The target was the immunity protein 35 domain-containing protein from Snodgrassella.

Target sequence: MIKFTEALKLARNHISKMNISCEIVHIERFSEGWYFCYQSRNYLDTGNFSDILAGNAPIIVDKDTGVVINTVSAYPIE

Starting antibody Fv, with heavy (H:) and light (L:) chains each numbered sequentially: VH: EVQLVESGGVLVKPGGSLKLSCAASGFTFSDYEMSWVRQTPEKRLEWVATIEEDGSEKYYTDDVKGRFTVSRDNARNNLFLQMSHLRSEDTGIYYCSRIDDFDTIEFWGRGTTLTVSS VL: DIQMTQSPTSLSVSVGETVTITCRISENIGFNLAWYQQKEGKSPQLLVYAANKLADGVPSRFSGSGSGTQYSLKINSLQSEDFGNYYCQHSDDDSITFGGGTKVEIK

In silico complex, binder last:
């Protein structure tokens, strides 16, 4: 089982590859690992609704393998 | 009920040595990383050392490297801090701490007070 | 090395006021931040973890917020039992760092 700090690094690395600057805004633990919700940096800094991300899937990190998934269909989310 | 009870804190002269102990109960001790955190007379919290569940890895703040050794006895549910070459800056309350989810400390011991003074 | 700057260093406030304490970190820490309360003569107690999640039994007047390099703890309608010291905390793979602390005292 990987440590939380490693999972966080993997999620942040995934975010760093996105076309727009994003930040993590919520983390949850679930039975298969962690999921990380994120939002655009511009929206967080300015509140401008034109920059808000909506419907973006969380980043999921598997606790056993460290595999990073950015789609809700791979795991049930409660 | 999780309990962490530290002992061994006393007055020690500079250059001296001392071993602190922490007795753990109410949880499976070997499942958790354990840490020592100290509080200075100025009320600052300073992390001292962390030891992994099986004792295979140990981490120290730079200030104490080469002087302090953290260890654990999983058969007896004890955490230890062996300290040597003590300095006045080591004075403080030493807390036994369990590392929980998200690398937070939900359970702190009651603390044991070390005073390093001439 | 992670630098954590906690502000203000102290607050003098009345019961019922709203308090905000800020922790600024020299690097983006990715939401891995906790807040602790320490009452006089007691051990620290966890209030908030993962930046915005309340620990079990913590009243809802406490909340955590922020992202990236700046995080805040807010106490809405401060109660008499809320006076004490508050600390932010971050962990990485091999170390733990605490903020310098904020003393919240009665006006």
């Amino acid at each position: 089982m990987i440590k939380f700090t490693e999972a966080l690094k993997l999620a942040r690395n995934h975010i760093s590859k996105m076309n727009i600057s994003c930040e993590i805004v919520h983390i949850e633990r679930f039975s298969e690992g962690w999921y990380f919700c994120y939002q655009s940096r511009n929206y967080l800094d300015t509140g401008n609704f034109s920059d808000i991300l909506a419907g973006n899937a969380p980043i999921i990190v598997d606790k056993d393998t460290g595999v990073v998934i950015n789609t809700v269909s791979a795991y049930p989310i409660e | 009920e999780v309990q962490l009870v530290e002992s061994g804190g006393v007055l020690v002269k500079p250059g001296g040595s001392l071993k602190l102990s922490c007795a753990a109960s109410g949880f499976t001790f070997s499942d958790y990383e354990m840490s020592w955190v100290r509080q200075t007379p100025e009320k600052r919290l300073e992390w001292v050392a962390t030891i992994e569940e099986d004792g295979s890895e140990k981490y120290y703040t730079d200030d104490v490297k080469g002087r302090f050794t953290v260890s654990r006895d999983n058969a007896r549910n004890n955490l230890f801090l062996q300290m040597s070459h003590l300095r006045s800056e080591d004075t403080g309350i030493y807390y036994c701490s369990r590392i929980d989810d998200f690398d937070t400390i939900e359970f702190w011991g009651r603390g044991t007070t070390l005073t390093v003074s001439s | 090395d992670i630098q954590m700057t906690q502000s203000p260093t102290s607050l003098s406030v009345s019961v019922g006021e709203t308090v905000t304490i800020t922790c600024r970190i020299s690097e983006n820490i990715g939401f891995n931040l906790a807040w602790y309360q320490q009452k006089e003569g007691k051990s620290p107690q966890l209030l908030v973890y993962a930046a915005n999640k309340l620990a079990d039994g913590v009243p809802s007047r406490f909340s955590g917020s922020g992202s990236g390099t700046q995080y805040s703890l807010k106490i809405n309608s401060l109660q008499s039992e809320d006076f004490g010291n508050y600390y932010c905390q971050h962990s990485d793979d091999d170390s733990i760092t605490f903020g310098g602390g904020t003393k919240v005292e009665i006006k």

All structures and outcomes were computed rather than measured, with the effect of each replacement judged from the modelled interface.

The replacement H:F102H greatly reduced predicted binding. In CDR-H3, H:Phe102 had rested against target Phe4, Ile27, Arg29 and Trp34, whereas the histidine variant could not be placed reliably. A smaller, more polar ring probably suited this largely hydrophobic patch poorly.

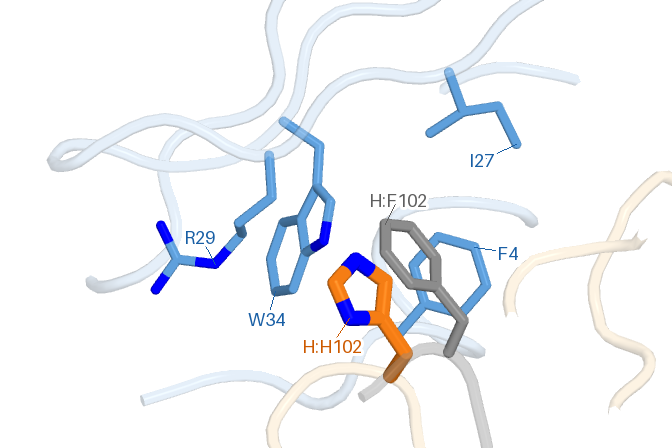
H:F102H beside target Phe4, Ile27, Arg29 and Trp34, with the old side chain gray, the new one orange and target residues blue. Throughout, dashed lines are the polar contacts of just the one model drawn; a bond that most other predictions lack is treated as absent in the text.

With H:F102D, computed binding also fell sharply, and no dependable complex emerged. Aspartate might have paired with target Arg29, but it probably could not replace the phenyl ring against the surrounding nonpolar side chains.

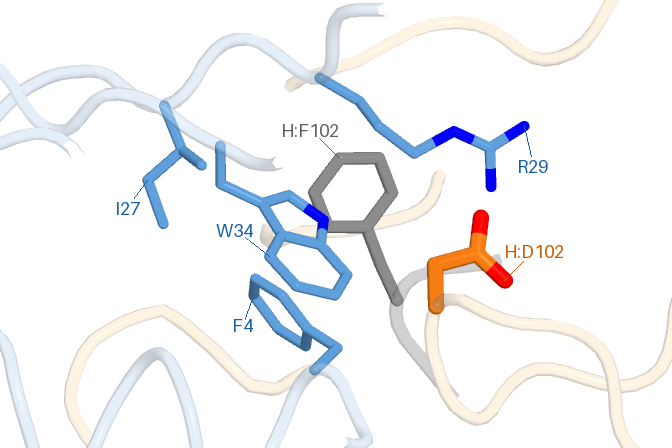
H:F102D with target Phe4, Ile27, Arg29 and Trp34.

L:D93A, in CDR-L3, was predicted to be tolerated. The aspartate's hydrogen bond to target Thr5 and salt bridge to Lys9 gave way to slight contact with Lys3 and Thr5. Elsewhere, H:Asp103 met target Phe4 and H:Glu52 lost its salt bridge to Lys3. The acid at L:93 appeared dispensable, and the starting design remained the current lead.

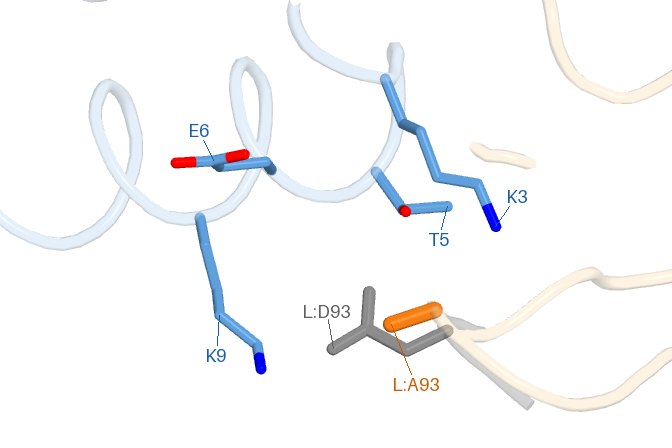
L:D93A with target Lys3, Thr5, Glu6 and Lys9.

L:N32Y was predicted to be severely damaging. This CDR-L1 asparagine had fitted against Phe4 and Leu8 of the target helix, and the tyrosine variant had no reliable binding mode. The space may have been too tight for an aromatic ring.

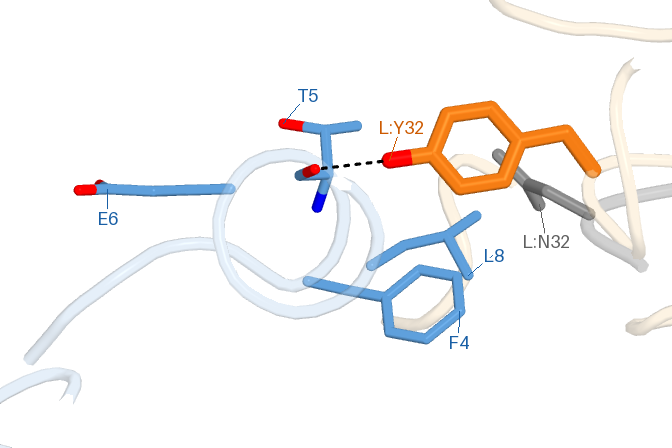
L:N32Y with target Phe4, Thr5, Glu6 and Leu8.

Predicted binding was weaker with L:G30N. The glycine, also in CDR-L1, had only grazed target Leu8, Arg12, Ile24 and Ile27. The asparagine variant could not be positioned with confidence, leaving the cause unclear.

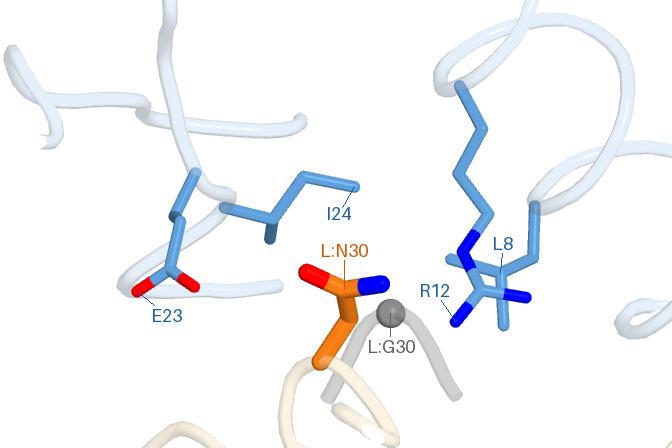
L:G30N with target Leu8, Arg12, Glu23 and Ile24.

L:G30R left predicted binding essentially unchanged and was not kept. Arginine lay against target Leu8 and Arg12, so there was room for a long side chain, but repulsion from Arg12 may have offset the added contact. H:Asp101 engaged target Arg29 and Trp34, and H:Asp103 reached Lys3. Meanwhile, the H:Glu52 salt bridge to Lys3, the H:Phe102 contact with Ile27 and the L:Asn28 backbone hydrogen bond to Arg12 were lost.

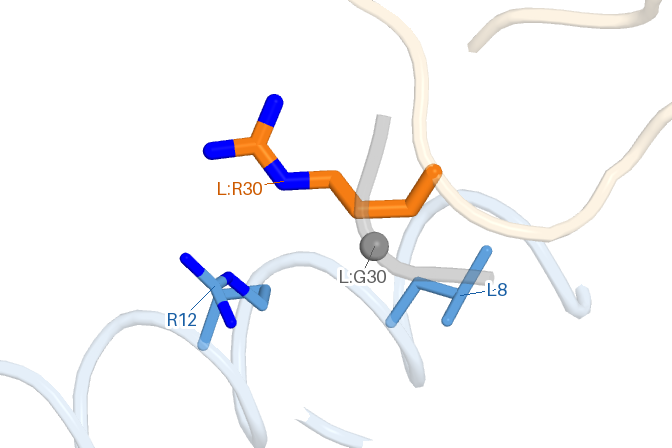
L:G30R with target Leu8 and Arg12.

L:N52Y greatly improved predicted binding and became the current lead. The CDR-L2 asparagine had scarcely reached Val25 and His26 on a target strand, whereas the longer tyrosine hydrogen-bonded to His26 and the Ile27 backbone. The shifts elsewhere matched those seen with the neutral L:G30R, suggesting that the gain came from the tyrosine's own contacts.

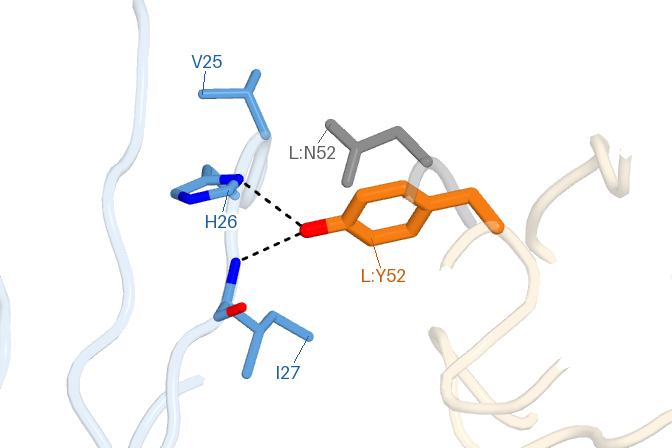
L:N52Y with target Val25, His26 and Ile27.

Repeated on this lead, H:F102D was again predicted to destabilize the complex severely. The phenylalanine had covered target Phe4, Arg29 and Trp34, and without it the binding mode was uncertain. L:Tyr52 evidently could not compensate for the missing ring.

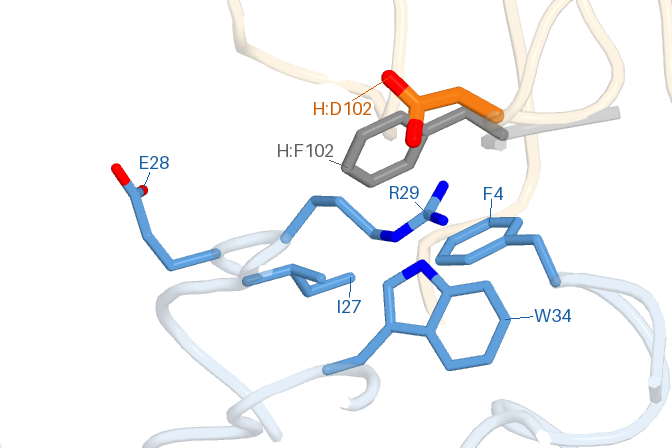
H:F102D with target Phe4, Ile27, Glu28, Arg29 and Trp34.

L:F31L made no appreciable difference to computed binding and was not adopted. In CDR-L1, leucine preserved the phenylalanine's contacts with target Ile24 and Ile27 and added Val25. L:Asn28 regained its backbone hydrogen bond to Arg12, L:Asn32 met Leu8, and L:Tyr52 settled against His26. An aliphatic side chain seemed sufficient for this hydrophobic stretch.

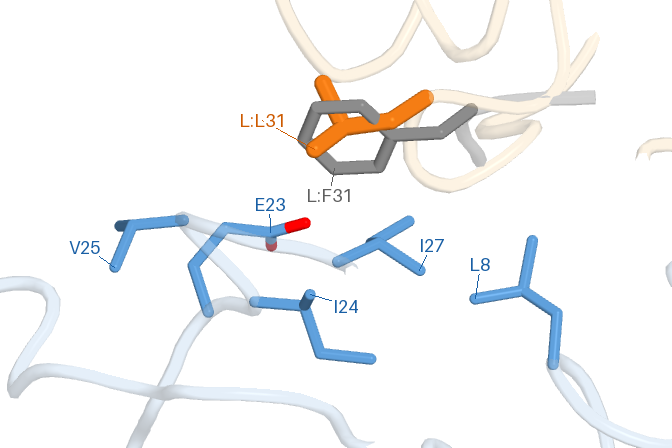
L:F31L with target Leu8, Glu23, Ile24, Val25 and Ile27.

Combining H:D101M, L:G30W and L:Y52D made predicted binding much weaker. In CDR-H3, methionine still touched target Arg29 but lacked the aspartate's salt bridge to it and backbone hydrogen bond to Trp34. L:Asp52 made no lasting contact, forfeiting the tyrosine's bonds to His26 and Ile27. L:Trp30 spread over Leu8, Arg12 and Glu23, and L:Lys53 gained contact with Glu28. The lost polar interactions were a plausible cause, although no single replacement could be blamed.

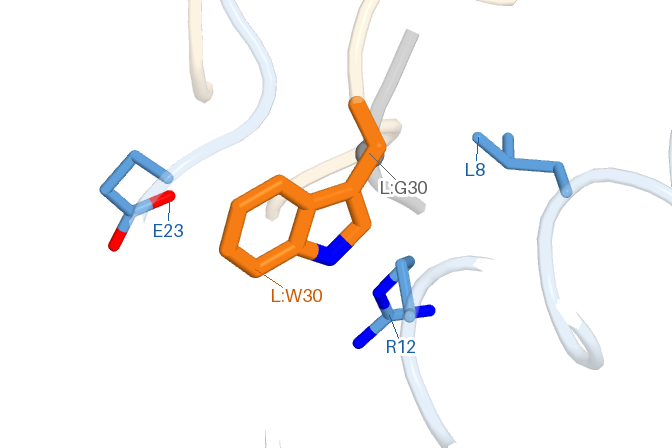
L:G30W with target Leu8, Arg12 and Glu23.

Computed binding went down with L:S91D. The CDR-L3 serine had made only marginal contact with target Thr5, while aspartate formed a salt bridge to Lys3. The contacts did not explain the decline, though the cost of stripping water from a carboxylate may have exceeded the benefit of pairing it.

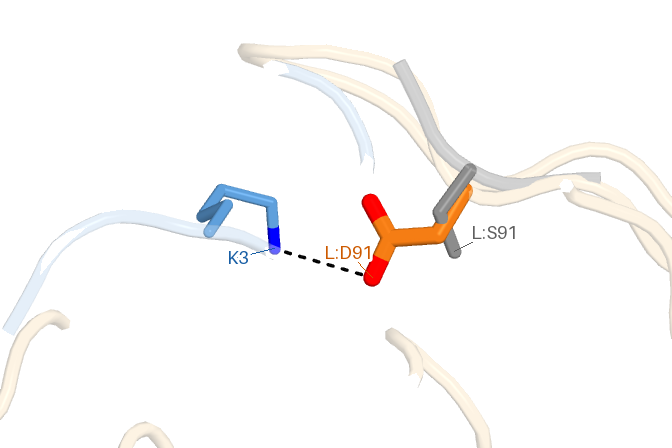
L:S91D with target Lys3.

H:F102L strongly reduced predicted binding and left no trustworthy model of the complex. Leucine is hydrophobic, so nonpolar character alone seemed insufficient against target Phe4, Arg29 and Trp34. Together with the histidine and aspartate results, this suggested a need for a broad, flat, nonpolar ring.

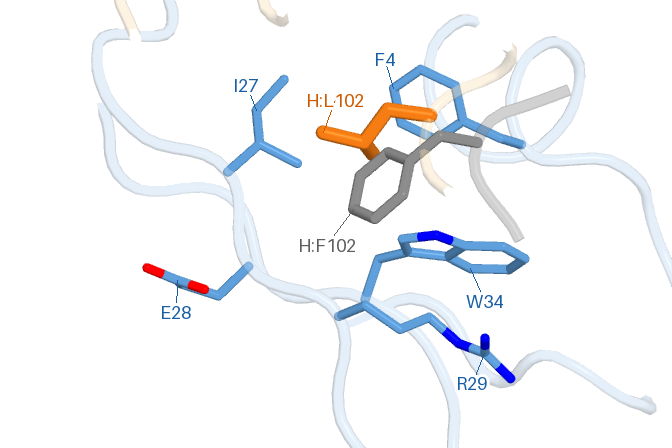
H:F102L with target Phe4, Ile27, Glu28, Arg29 and Trp34.

Together, H:D101E, H:D103G and L:K53R were predicted to be highly damaging. In the current lead, H:Asp101 engaged target Arg29 and Trp34, while H:Asp103 lay against Lys3 and Phe4 and hydrogen-bonded to the backbone of Phe4 and Thr5. L:Lys53, in CDR-L2, bonded to the Ile27 backbone and paired with Glu28. The variant could not be modelled reliably. Glycine removed a carboxylate, and the other replacements preserved charge but altered reach, so any of them could have contributed.

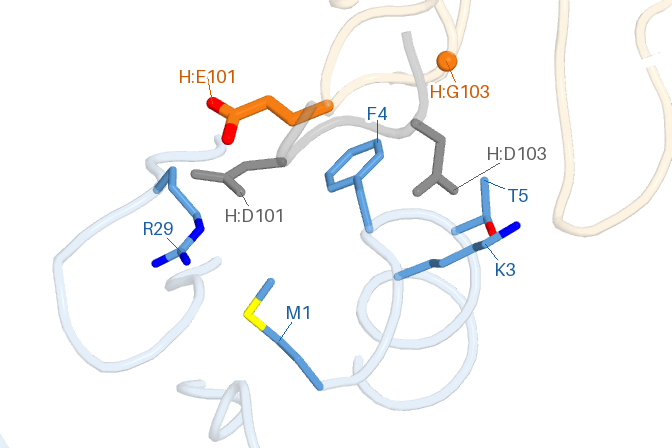
H:D101E and H:D103G with target Met1, Lys3, Phe4, Thr5 and Arg29.

The combination of H:E106D, L:G30A and L:D93I improved predicted binding, and all three were carried forward. Alanine added compact nonpolar contact with target Leu8 and Arg12. Isoleucine gave up the salt bridge to Lys9 but removed a negative charge near Glu6 and lay against Thr5 and Glu6. H:106, in CDR-H3, had no persistent target contact before or after. Elsewhere, H:Tyr59 met Lys3, H:Asp103 gained a hydrogen bond to Thr5, and L:Phe31 reached Leu8. A closer fit to the helix was a plausible explanation, but individual contributions were not isolated.

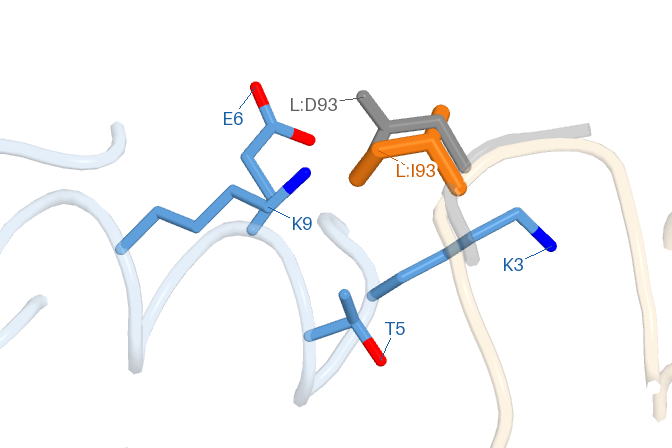
L:D93I with target Lys3, Thr5, Glu6 and Lys9.

With L:F31N, L:Y52R and L:D92F together, computed binding dropped steeply. L:Asn31 exchanged nonpolar contacts with target Leu8, Ile24 and Ile27 for a hydrogen bond to the Ile24 backbone. L:Arg52 merely brushed Val25, abandoning His26 and Ile27. In CDR-L3, L:Phe92 lost the aspartate's salt bridge to Lys9 and hardly reached Lys3 and Thr5. L:Asn28 regained its backbone bond to Arg12, but H:Tyr59 left Lys3 and L:Lys53 released the Ile27 backbone. Every replacement sacrificed an interaction, so the loss could not be assigned to one.

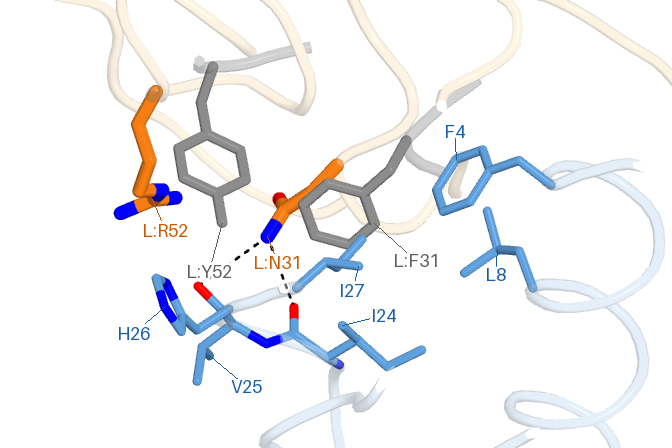
L:F31N and L:Y52R with target Phe4, Leu8, Ile24, Val25, His26 and Ile27.

Retested on the current lead, L:F31L made predicted binding stronger and was retained. Leucine traded contact with target Leu8 for Val25 while keeping Ile24 and Ile27. L:Asn28 gained hydrogen bonds to Arg12 and Glu23, although H:Tyr59 lost contact with Lys3. The same replacement had been neutral earlier, so its value apparently depended on the background, perhaps because the adjacent L:Ala30 now covered Leu8.

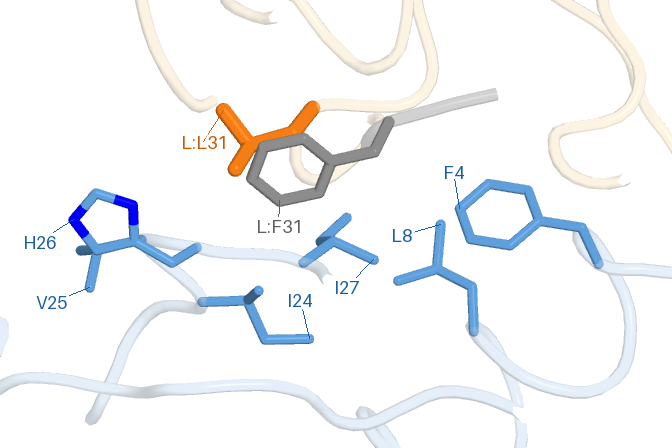
L:F31L with target Phe4, Leu8, Ile24, Val25, His26 and Ile27.

L:L31W was predicted to destabilize the complex greatly. Tryptophan kept the leucine's contacts and added target Leu8, and H:Tyr59 returned to Lys3. However, L:Ala30 lost Leu8, L:Asn28 lost its hydrogen bond to Glu23, and L:Tyr52 no longer rested against His26. The bulky indole probably displaced its neighbours.

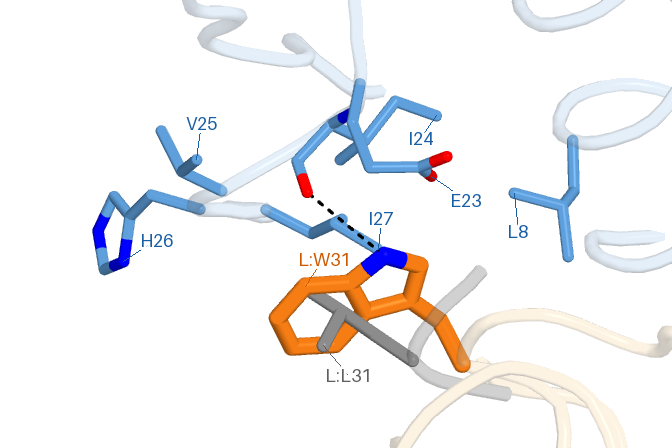
L:L31W with target Leu8, Glu23, Ile24, Val25, His26 and Ile27.

L:K53Y reduced predicted binding. The new tyrosine kept the lysine's hydrogen bond to the target Ile27 backbone and added one to His26, but gave up the salt bridge to Glu28. L:Tyr52 also lost its packing against His26 and its bond to Ile27, suggesting that the adjacent tyrosines competed for the same site.

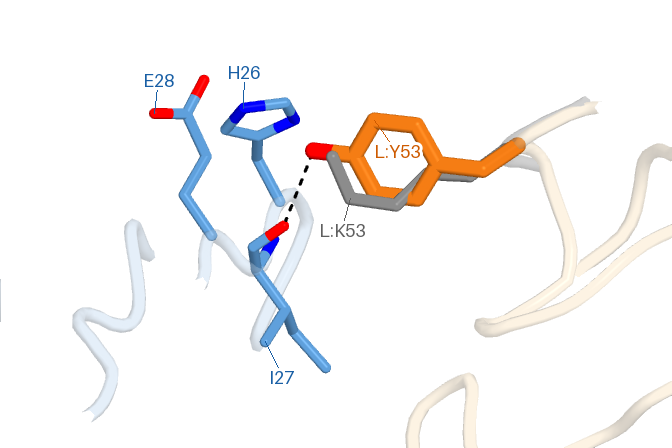
L:K53Y with target His26, Ile27 and Glu28.

The best design overall carried H:E106D, L:G30A, L:F31L, L:N52Y and L:D93I. Its interface was modelled with confidence, and its predicted binding was much stronger than that of the starting Fv.

Final sequence: VH: EVQLVESGGVLVKPGGSLKLSCAASGFTFSDYEMSWVRQTPEKRLEWVATIEEDGSEKYYTDDVKGRFTVSRDNARNNLFLQMSHLRSEDTGIYYCSRIDDFDTIDFWGRGTTLTVSS VL: DIQMTQSPTSLSVSVGETVTITCRISENIALNLAWYQQKEGKSPQLLVYAAYKLADGVPSRFSGSGSGTQYSLKINSLQSEDFGNYYCQHSDIDSITFGGGTKVEIK

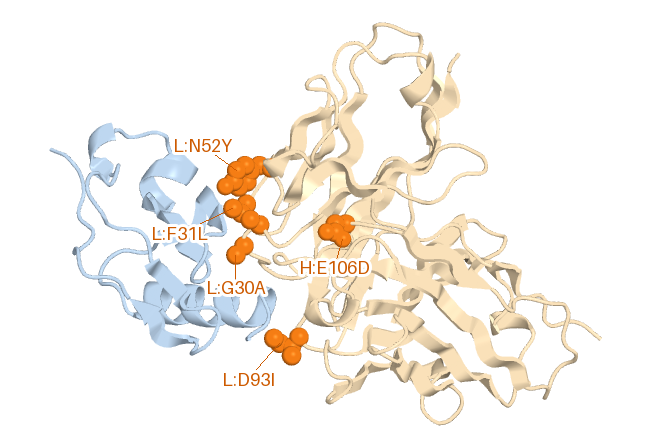
The whole final complex, with the target pale blue, the binder pale orange and side chains that differ from the start as orange spheres.

For this target, the predictions favored phenylalanine at H:102 against Phe4, Ile27, Arg29 and Trp34. Along the target strand, they favored a medium-sized hydrophobic residue at L:31 against Ile24, Val25 and Ile27, tyrosine at L:52 to reach His26 and the Ile27 backbone, and lysine at L:53 opposite Glu28. Against the helix, they favored keeping the compact L:Asn32 and L:Ser91. L:Ala30 and L:Ile93 also fitted there, but were supported only as part of a combination.

Aspartates at H:101, H:103 and L:92 engaged target Arg29, the Phe4 and Thr5 backbone, and Lys9, respectively, although none was tested alone. The modelled interface also included H:Glu33 paired with Lys3 and L:Asn28 bonded to Arg12 and Glu23, neither of which was varied.

The predictions argued against histidine, aspartate or leucine at H:102, asparagine at L:30, tryptophan at L:31, tyrosine at L:32 or L:53, and aspartate at L:91. More generally, they disfavored new contacts made at the expense of those that neighbouring residues already held.